The target is a FecR protein domain-containing protein from Roseobacteraceae.

Target sequence: MSLKQAIAIVVMTTMPSVVTAQAVGEALDVEQTATITRDGQENALQQGQSINLGDVIRTGSSGQVQLRFRDETKIAIGSSSELVIETILFDSSDTASNFTVNAVQGAFRFFSGNSDKSAYAIRTPNATMGIRGTVFDFTVSP

Starting binder: EVIIEINFNDDDDDDEYFELKIKTGKRRYRFVAPKSKDPRLRRYNFYKMKKQLQDVLDELKKKGLIDFDIFLPPEDDDD

Predicted structure:
Amino acid sequence: MSLKQAIAIVVMTTMPSVVTAQAVGEALDVEQTATITRDGQENALQQGQSINLGDVIRTGSSGQVQLRFRDETKIAIGSSSELVIETILFDSSDTASNFTVNAVQGAFRFFSGNSDKSAYAIRTPNATMGIRGTVFDFTVSP
Amino acid sequence: EVIIEINFNDDDDDDEYFELKIKTGKRRYRFVAPKSKDPRLRRYNFYKMKKQLQDVLDELKKKGLIDFDIFLPPEDDDD
Repeated sequence: MSLKQAIAIVVMTTMPSVVTAQAVGEALDVEQTATITRDGQENALQQGQSINLGDVIRTGSSGQVQLRFRDETKIAIGSSSELVIETILFDSSDTASNFTVNAVQGAFRFFSGNSDKSAYAIRTPNATMGIRGTVFDFTVSP
Repeated sequence: EVIIEINFNDDDDDDEYFELKIKTGKRRYRFVAPKSKDPRLRRYNFYKMKKQLQDVLDELKKKGLIDFDIFLPPEDDDD
């Protein structure tokens, strides 16, 4: 705490920007087993938990998850599934200019929210799909 | 890498359509549901359009070009 009087600086410079933890969404409903991997640490996903970029959501054979994002997009994740929150760039109006998720395997339902329909993309191991203007279900079998 | 783009157009003044773009082979498909004043015919046209799109996607899956299946919901009857 040298001459810096870190009191003010530490509070502002403890890398709160590193927390970058402005959540992009939250887990509305969780049926176990469901996990979230963040920064290499895997933990049980909890209802109400904030969802950040880079998070990996996995469900077991009995698990189900429903996510809601800041633009009101909803993603239902069925059993035996894996979803990566890849890129979601919100502007000041809580709409995304880019909403990209990586559906690695499993079953999903996608409800686009208030963002421009062209902002949404779903990546899979072998393909990228952009579905605009409708609600849909899909399964990924790599 | 296969890139699939599916755009649904639902402008009130135009026919509804799905446009499917496939990067490999540079193929473009347009599946159209003609507009109609008869709501039963509109629903049938939409169903037929959707089935045509899904048939193409099913073929791509059989050829191993994509690794997903899509299930599009029926057109909402609630007006």

All structures and changes in binding described here come from computation, not experiment.

## Round 1

Binder D69 and F71 pair backbones with target T139 and D137, while binder I70 rests on the target's M129, I131 and F136. What do D69→N, I70→P and F71→Y do?

They are predicted to weaken binding, and no reliable pose emerges. Proline lacks a backbone NH and may disrupt this strand. The starting design remains the incumbent.

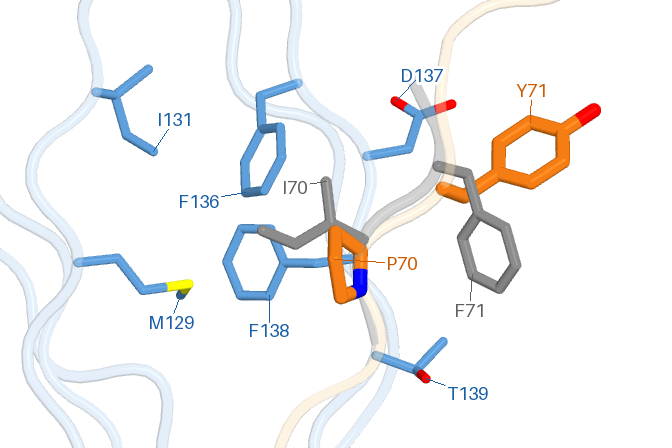
I70→P and F71→Y near target M129, I131, F136 and D137, with old side chains gray, new ones orange and target residues blue. Only one of the repeated predictions is pictured each time, with dashes for its possible hydrogen bonds; the discussion ignores those that don't recur across predictions.

## Round 2

Binder I3 grazes target T128, I4 pairs with T128 and G130, and F68 lies against A127, M129 and V140. How do I3→Y, I4→S and F68→N fare?

The set is predicted to be severely damaging and is dropped. The pose is uncertain, but polar replacements at 4 and 68 plausibly sacrifice hydrophobic packing.

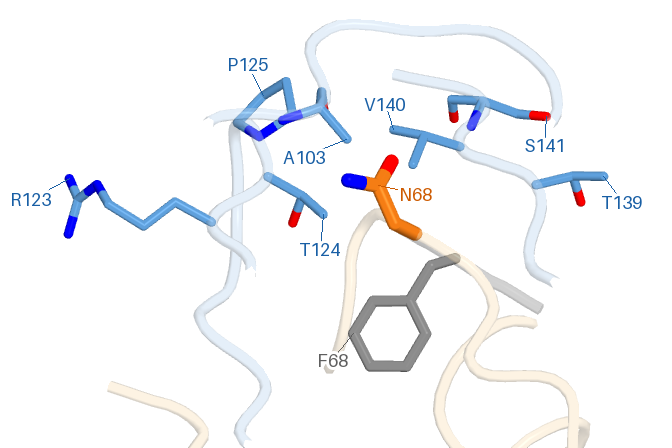
F68→N, overlaid on the earlier pose, near target T124 and V140.

## Round 3

Binder F8 pairs with target R132 and contacts G133, F18 brushes T134, and F71 leans on D137. What follows from F8→I, F18→Q and F71→M?

Predicted binding weakens, so the incumbent stays. I8 loses the backbone bond, Q18 has no lasting contact, and M71 keeps only its backbone pairing. Losing the bond to target R132 may loosen the strand's end.

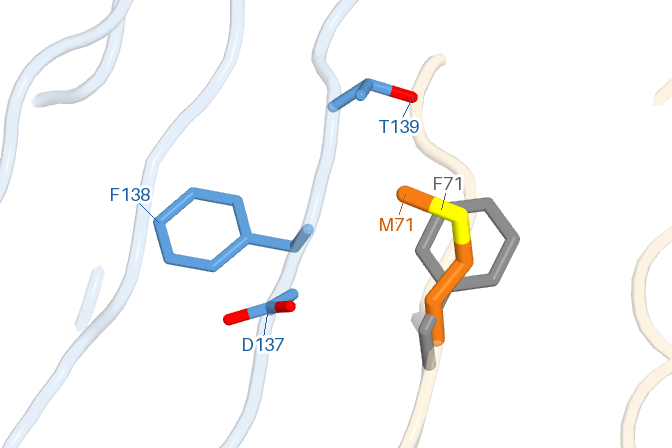
F71→M beside target D137, F138 and T139.

## Round 4

Binder D67 hydrogen-bonds to target T124, N126 and S141, and P73 rests on V135. With F8 and D69 pairing as before, what comes of F8→Y, D67→N, D69→E and P73→I?

They are predicted to be damaging and are discarded. I73 adds target F136, but N67 bonds only to S141, Y8 leaves G133, and binder F68 leaves M129. The losses may outweigh the gain.

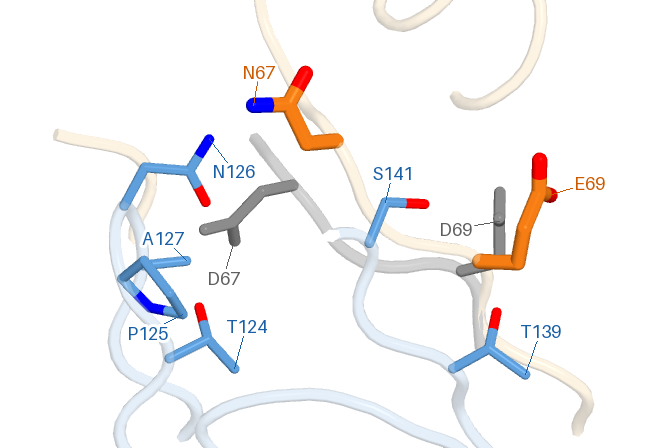
D67→N and D69→E near target T124, N126, T139 and S141.

## Round 5

Binder L72 skims target T134 and F136, while F8, D67 and F71 pair with R132, S141 and D137. How does the binder take F8→Y, D67→M, F71→K and L72→N?

Binding is predicted to weaken, and the incumbent holds. With no trustworthy pose, contacts cannot explain the loss.

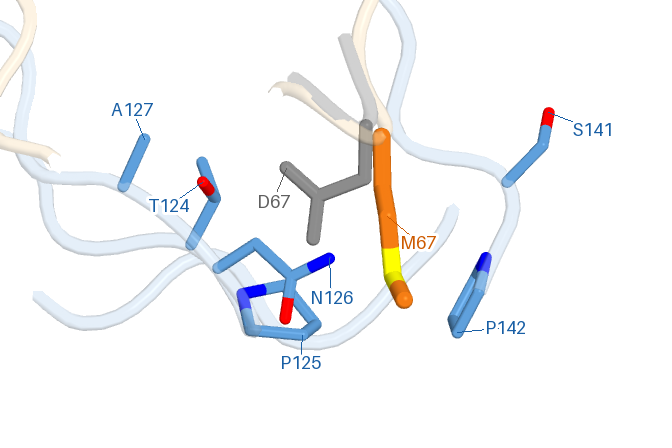
D67→M near target T124, N126 and S141.

## Round 6

Binder I3 and L72 touch the target only lightly, whereas D67 bonds to its T124, N126 and S141. What is expected of I3→K, D67→E and L72→W?

The trio is predicted to be damaging and is set aside. The binder's placement is uncertain, though longer side chains may fit poorly at 67.

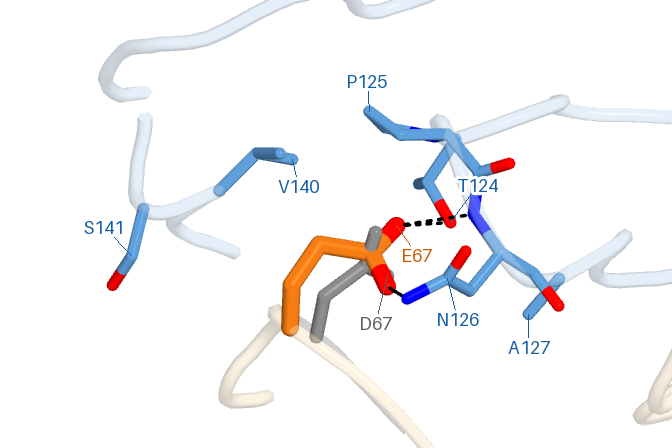
D67→E near target T124, N126 and S141.

## Round 7

Binder I4 pairs with target T128 and G130, I66 grazes A127, F71 meets D137, and P73 meets V135. Where do I4→V, I66→M, F71→L and P73→N lead?

They are predicted to weaken binding and are not kept. No dependable pose shows which mutation matters.

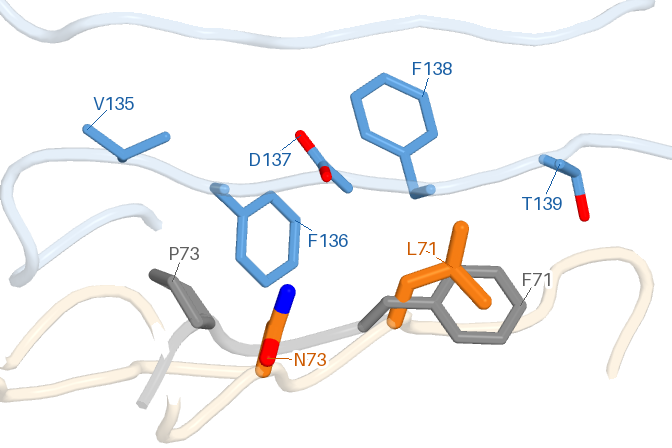
F71→L and P73→N near target V135, F136 and D137.

## Round 8

Binder E1 and N7 hydrogen-bond to target T128 and R132, I4 pairs between them, and L65 brushes N126. What about E1→R, I4→V, N7→P and L65→P?

Predicted binding weakens, leaving the incumbent in place. The pose is unresolved, but proline at 7 could distort the pairing strand.

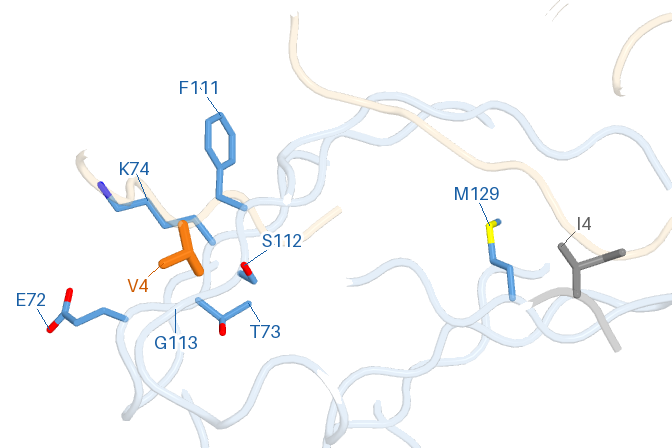
I4→V, overlaid on the earlier pose, near target F111 and M129.

## Round 9

Binder E1 bonds to target T128, I6 pairs with G130 and R132 while contacting I131, and D69 pairs with T139. How do E1→Y, I6→M and D69→E turn out?

They are predicted to be damaging and are dropped, with no reliable pose. Methionine may support a strand less well than β-branched isoleucine.

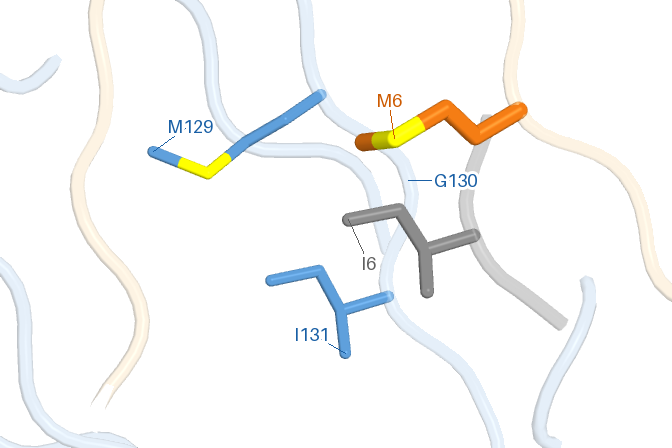
I6→M, overlaid on the earlier pose, beside target M129, G130 and I131.

## Round 10

Binder V2 and D69 pair with target T128 and T139, and P73 sits on V135. What effect do V2→L, D69→N and P73→E have?

They are predicted to be tolerated, with no real gain, so the incumbent stays. N69 keeps its pairing, L2 merely grazes target N126, and E73 makes no lasting contact. The lost contacts may be peripheral.

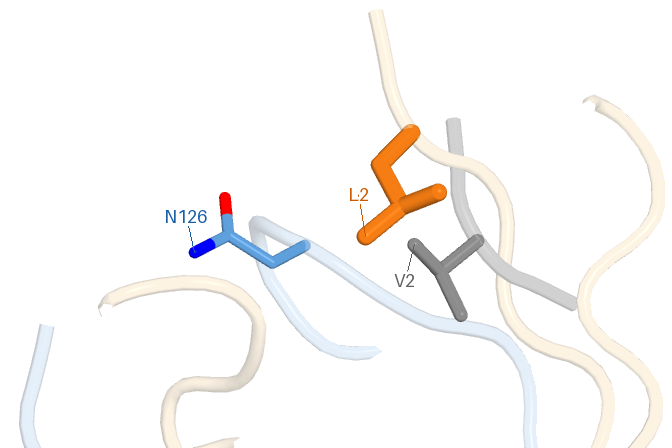
V2→L beside target N126.

## Round 11

Binder N7 hydrogen-bonds to target R132, F18 brushes T134, and E75 has no stable target contact. What happens with N7→E, F18→Y and E75→Q?

The mutations are predicted to strengthen binding, and all enter the new incumbent. E7 lies against target R132 without the hydrogen bond, Y18 and Q75 add no contacts, and binder F8 leaves G133. Contacts do not explain the gain, though glutamate may complement the arginine's charge.

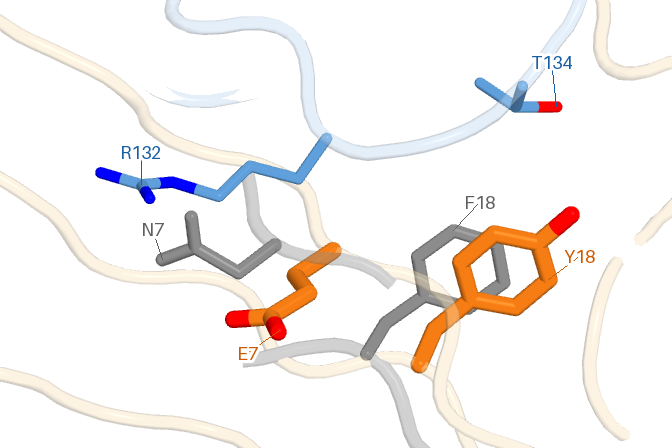
N7→E and F18→Y near target R132 and T134.

## Round 12

Binder F8 pairs with target R132, D67 bonds to T124, N126 and S141, and N45 lacks a steady partner. What do F8→Y, N45→Y and D67→T bring?

The set is predicted to be neutral and is not adopted. Y8 gains target F136, and Y45 adds no contact. T67 trades T124 and N126 for closer engagement with S141, while binder I66 leaves A127. Gains and losses may cancel.

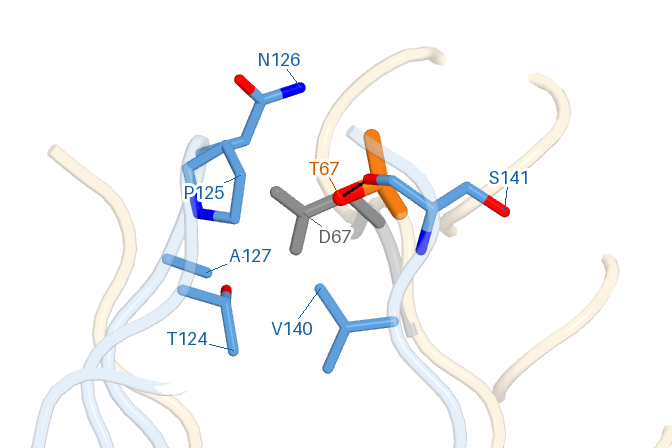
D67→T near target T124, N126 and S141.

## Round 13

Binder I3 rests on target T128, E5 forms a salt bridge with R132, F71 contacts D137, and K61 has no steady partner. How do I3→A, E5→T, K61→Y and F71→T compare?

They are predicted to weaken binding sharply and are discarded. No credible pose emerges, but removing the salt bridge and trimming I3 could both contribute.

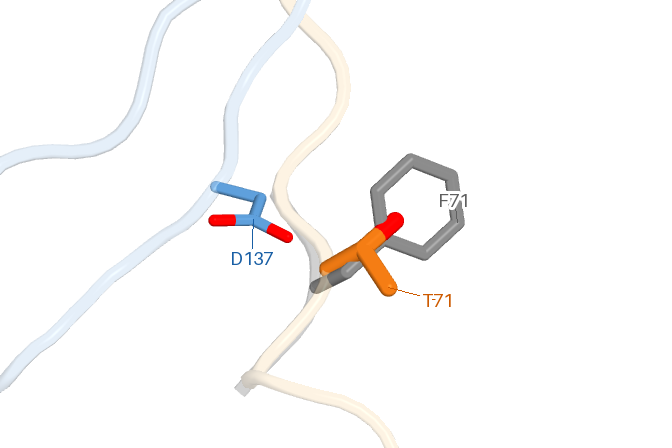
F71→T beside target D137.

## Round 14

Binder E5 and E7 both meet target R132, I4 pairs with T128 and G130, and D69 with T139. What results from I4→V, E5→S, E7→K and D69→N?

The combination is predicted to be damaging, so the incumbent holds. V4 and N69 keep their pairing, but S5 loses the salt bridge and K7 sets a positive charge against target R132. Poorer charge matching is a likely cause.

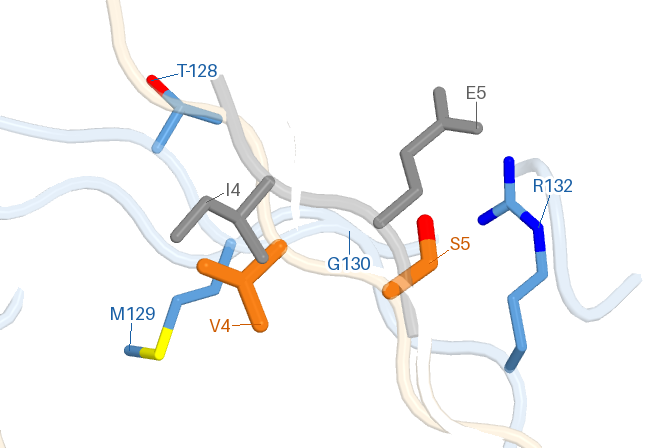
I4→V and E5→S along target T128, G130 and R132.

## Round 15

Binder F8 pairs with target R132, F68 contacts T124, A127, M129 and V140, and P73 now touches V135 and F136. What do F8→Y, F68→L and P73→I change?

They are predicted to be advantageous, and all carry forward. Y8 keeps its pairing, L68 gives up only target A127, and I73 adds R109. Binder V2 takes over A127 from I66, I6 reaches F136, and Y18 hydrogen-bonds to T134. Better hydrophobic fit is plausible, though F8→Y and P73→I also appeared in round 4's loss, so context seems to matter.

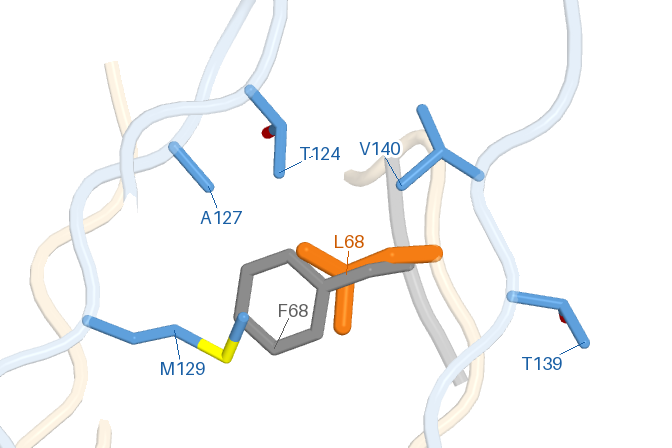
F68→L near target T124, A127, M129 and V140.

## Round 16

Binder D67 bonds to target T124, N126 and S141, F71 pairs with and leans on D137, and P34 and K61 lack steady target contacts. What comes of P34→L, K61→R, D67→T and F71→N?

Binding is predicted to strengthen, and all are kept. T67 pairs with and rests on target S141 but leaves T124 and N126. N71 preserves the D137 contacts, and binder Y8 gains G133. L34 and R61 add no contacts. Asparagine may suit the polar aspartate, but no mutation's effect is isolated.

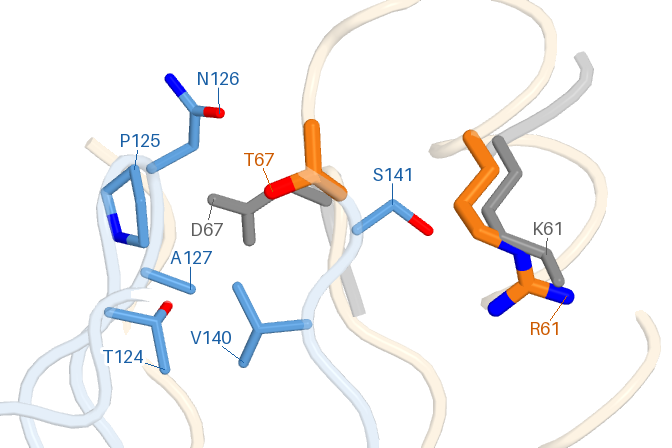
D67→T and K61→R, with target T124, N126 and S141.

## What the target wants

The best design combines rounds 11, 15 and 16. It is predicted to bind far more strongly than the start, with a confidently modelled interface.

Final binder: EVIIEIEYNDDDDDDEYYELKIKTGKRRYRFVALKSKDPRLRRYNFYKMKKQLQDVLDELRKKGLITLDINLIPQDDDD

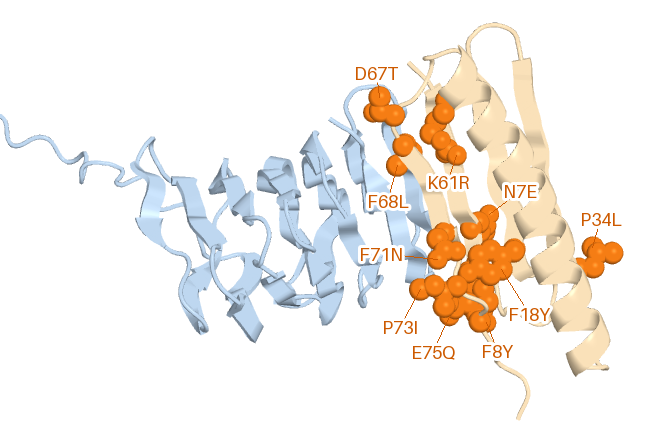
The final complex, with the target pale blue, the binder pale orange and changed side chains as orange spheres.

The predictions favor two binder strands that pair backbones with the target. Binder positions 2, 4, 6 and 8 follow target N126 to R132, while 67, 69 and 71 follow S141, T139 and D137.

Hydrophobic side chains are favored at binder I4, L68 and I70 against target M129, at I6 against F136, and at I73 against V135 and F136. Near target R132, the predictions favor glutamates at binder 5 and 7, although the E5 salt bridge is not evident in the final model. Tyrosines at 8 and 18 suit the target's G133–T134 loop, and compact polar T67 and N71 suit its S141 and D137.

The predictions disfavor proline within either strand, a polar residue at 68, smaller residues at 4, long ones at 67, and positive charge facing target R132. Because mutations always came in groups, each preference is an inference.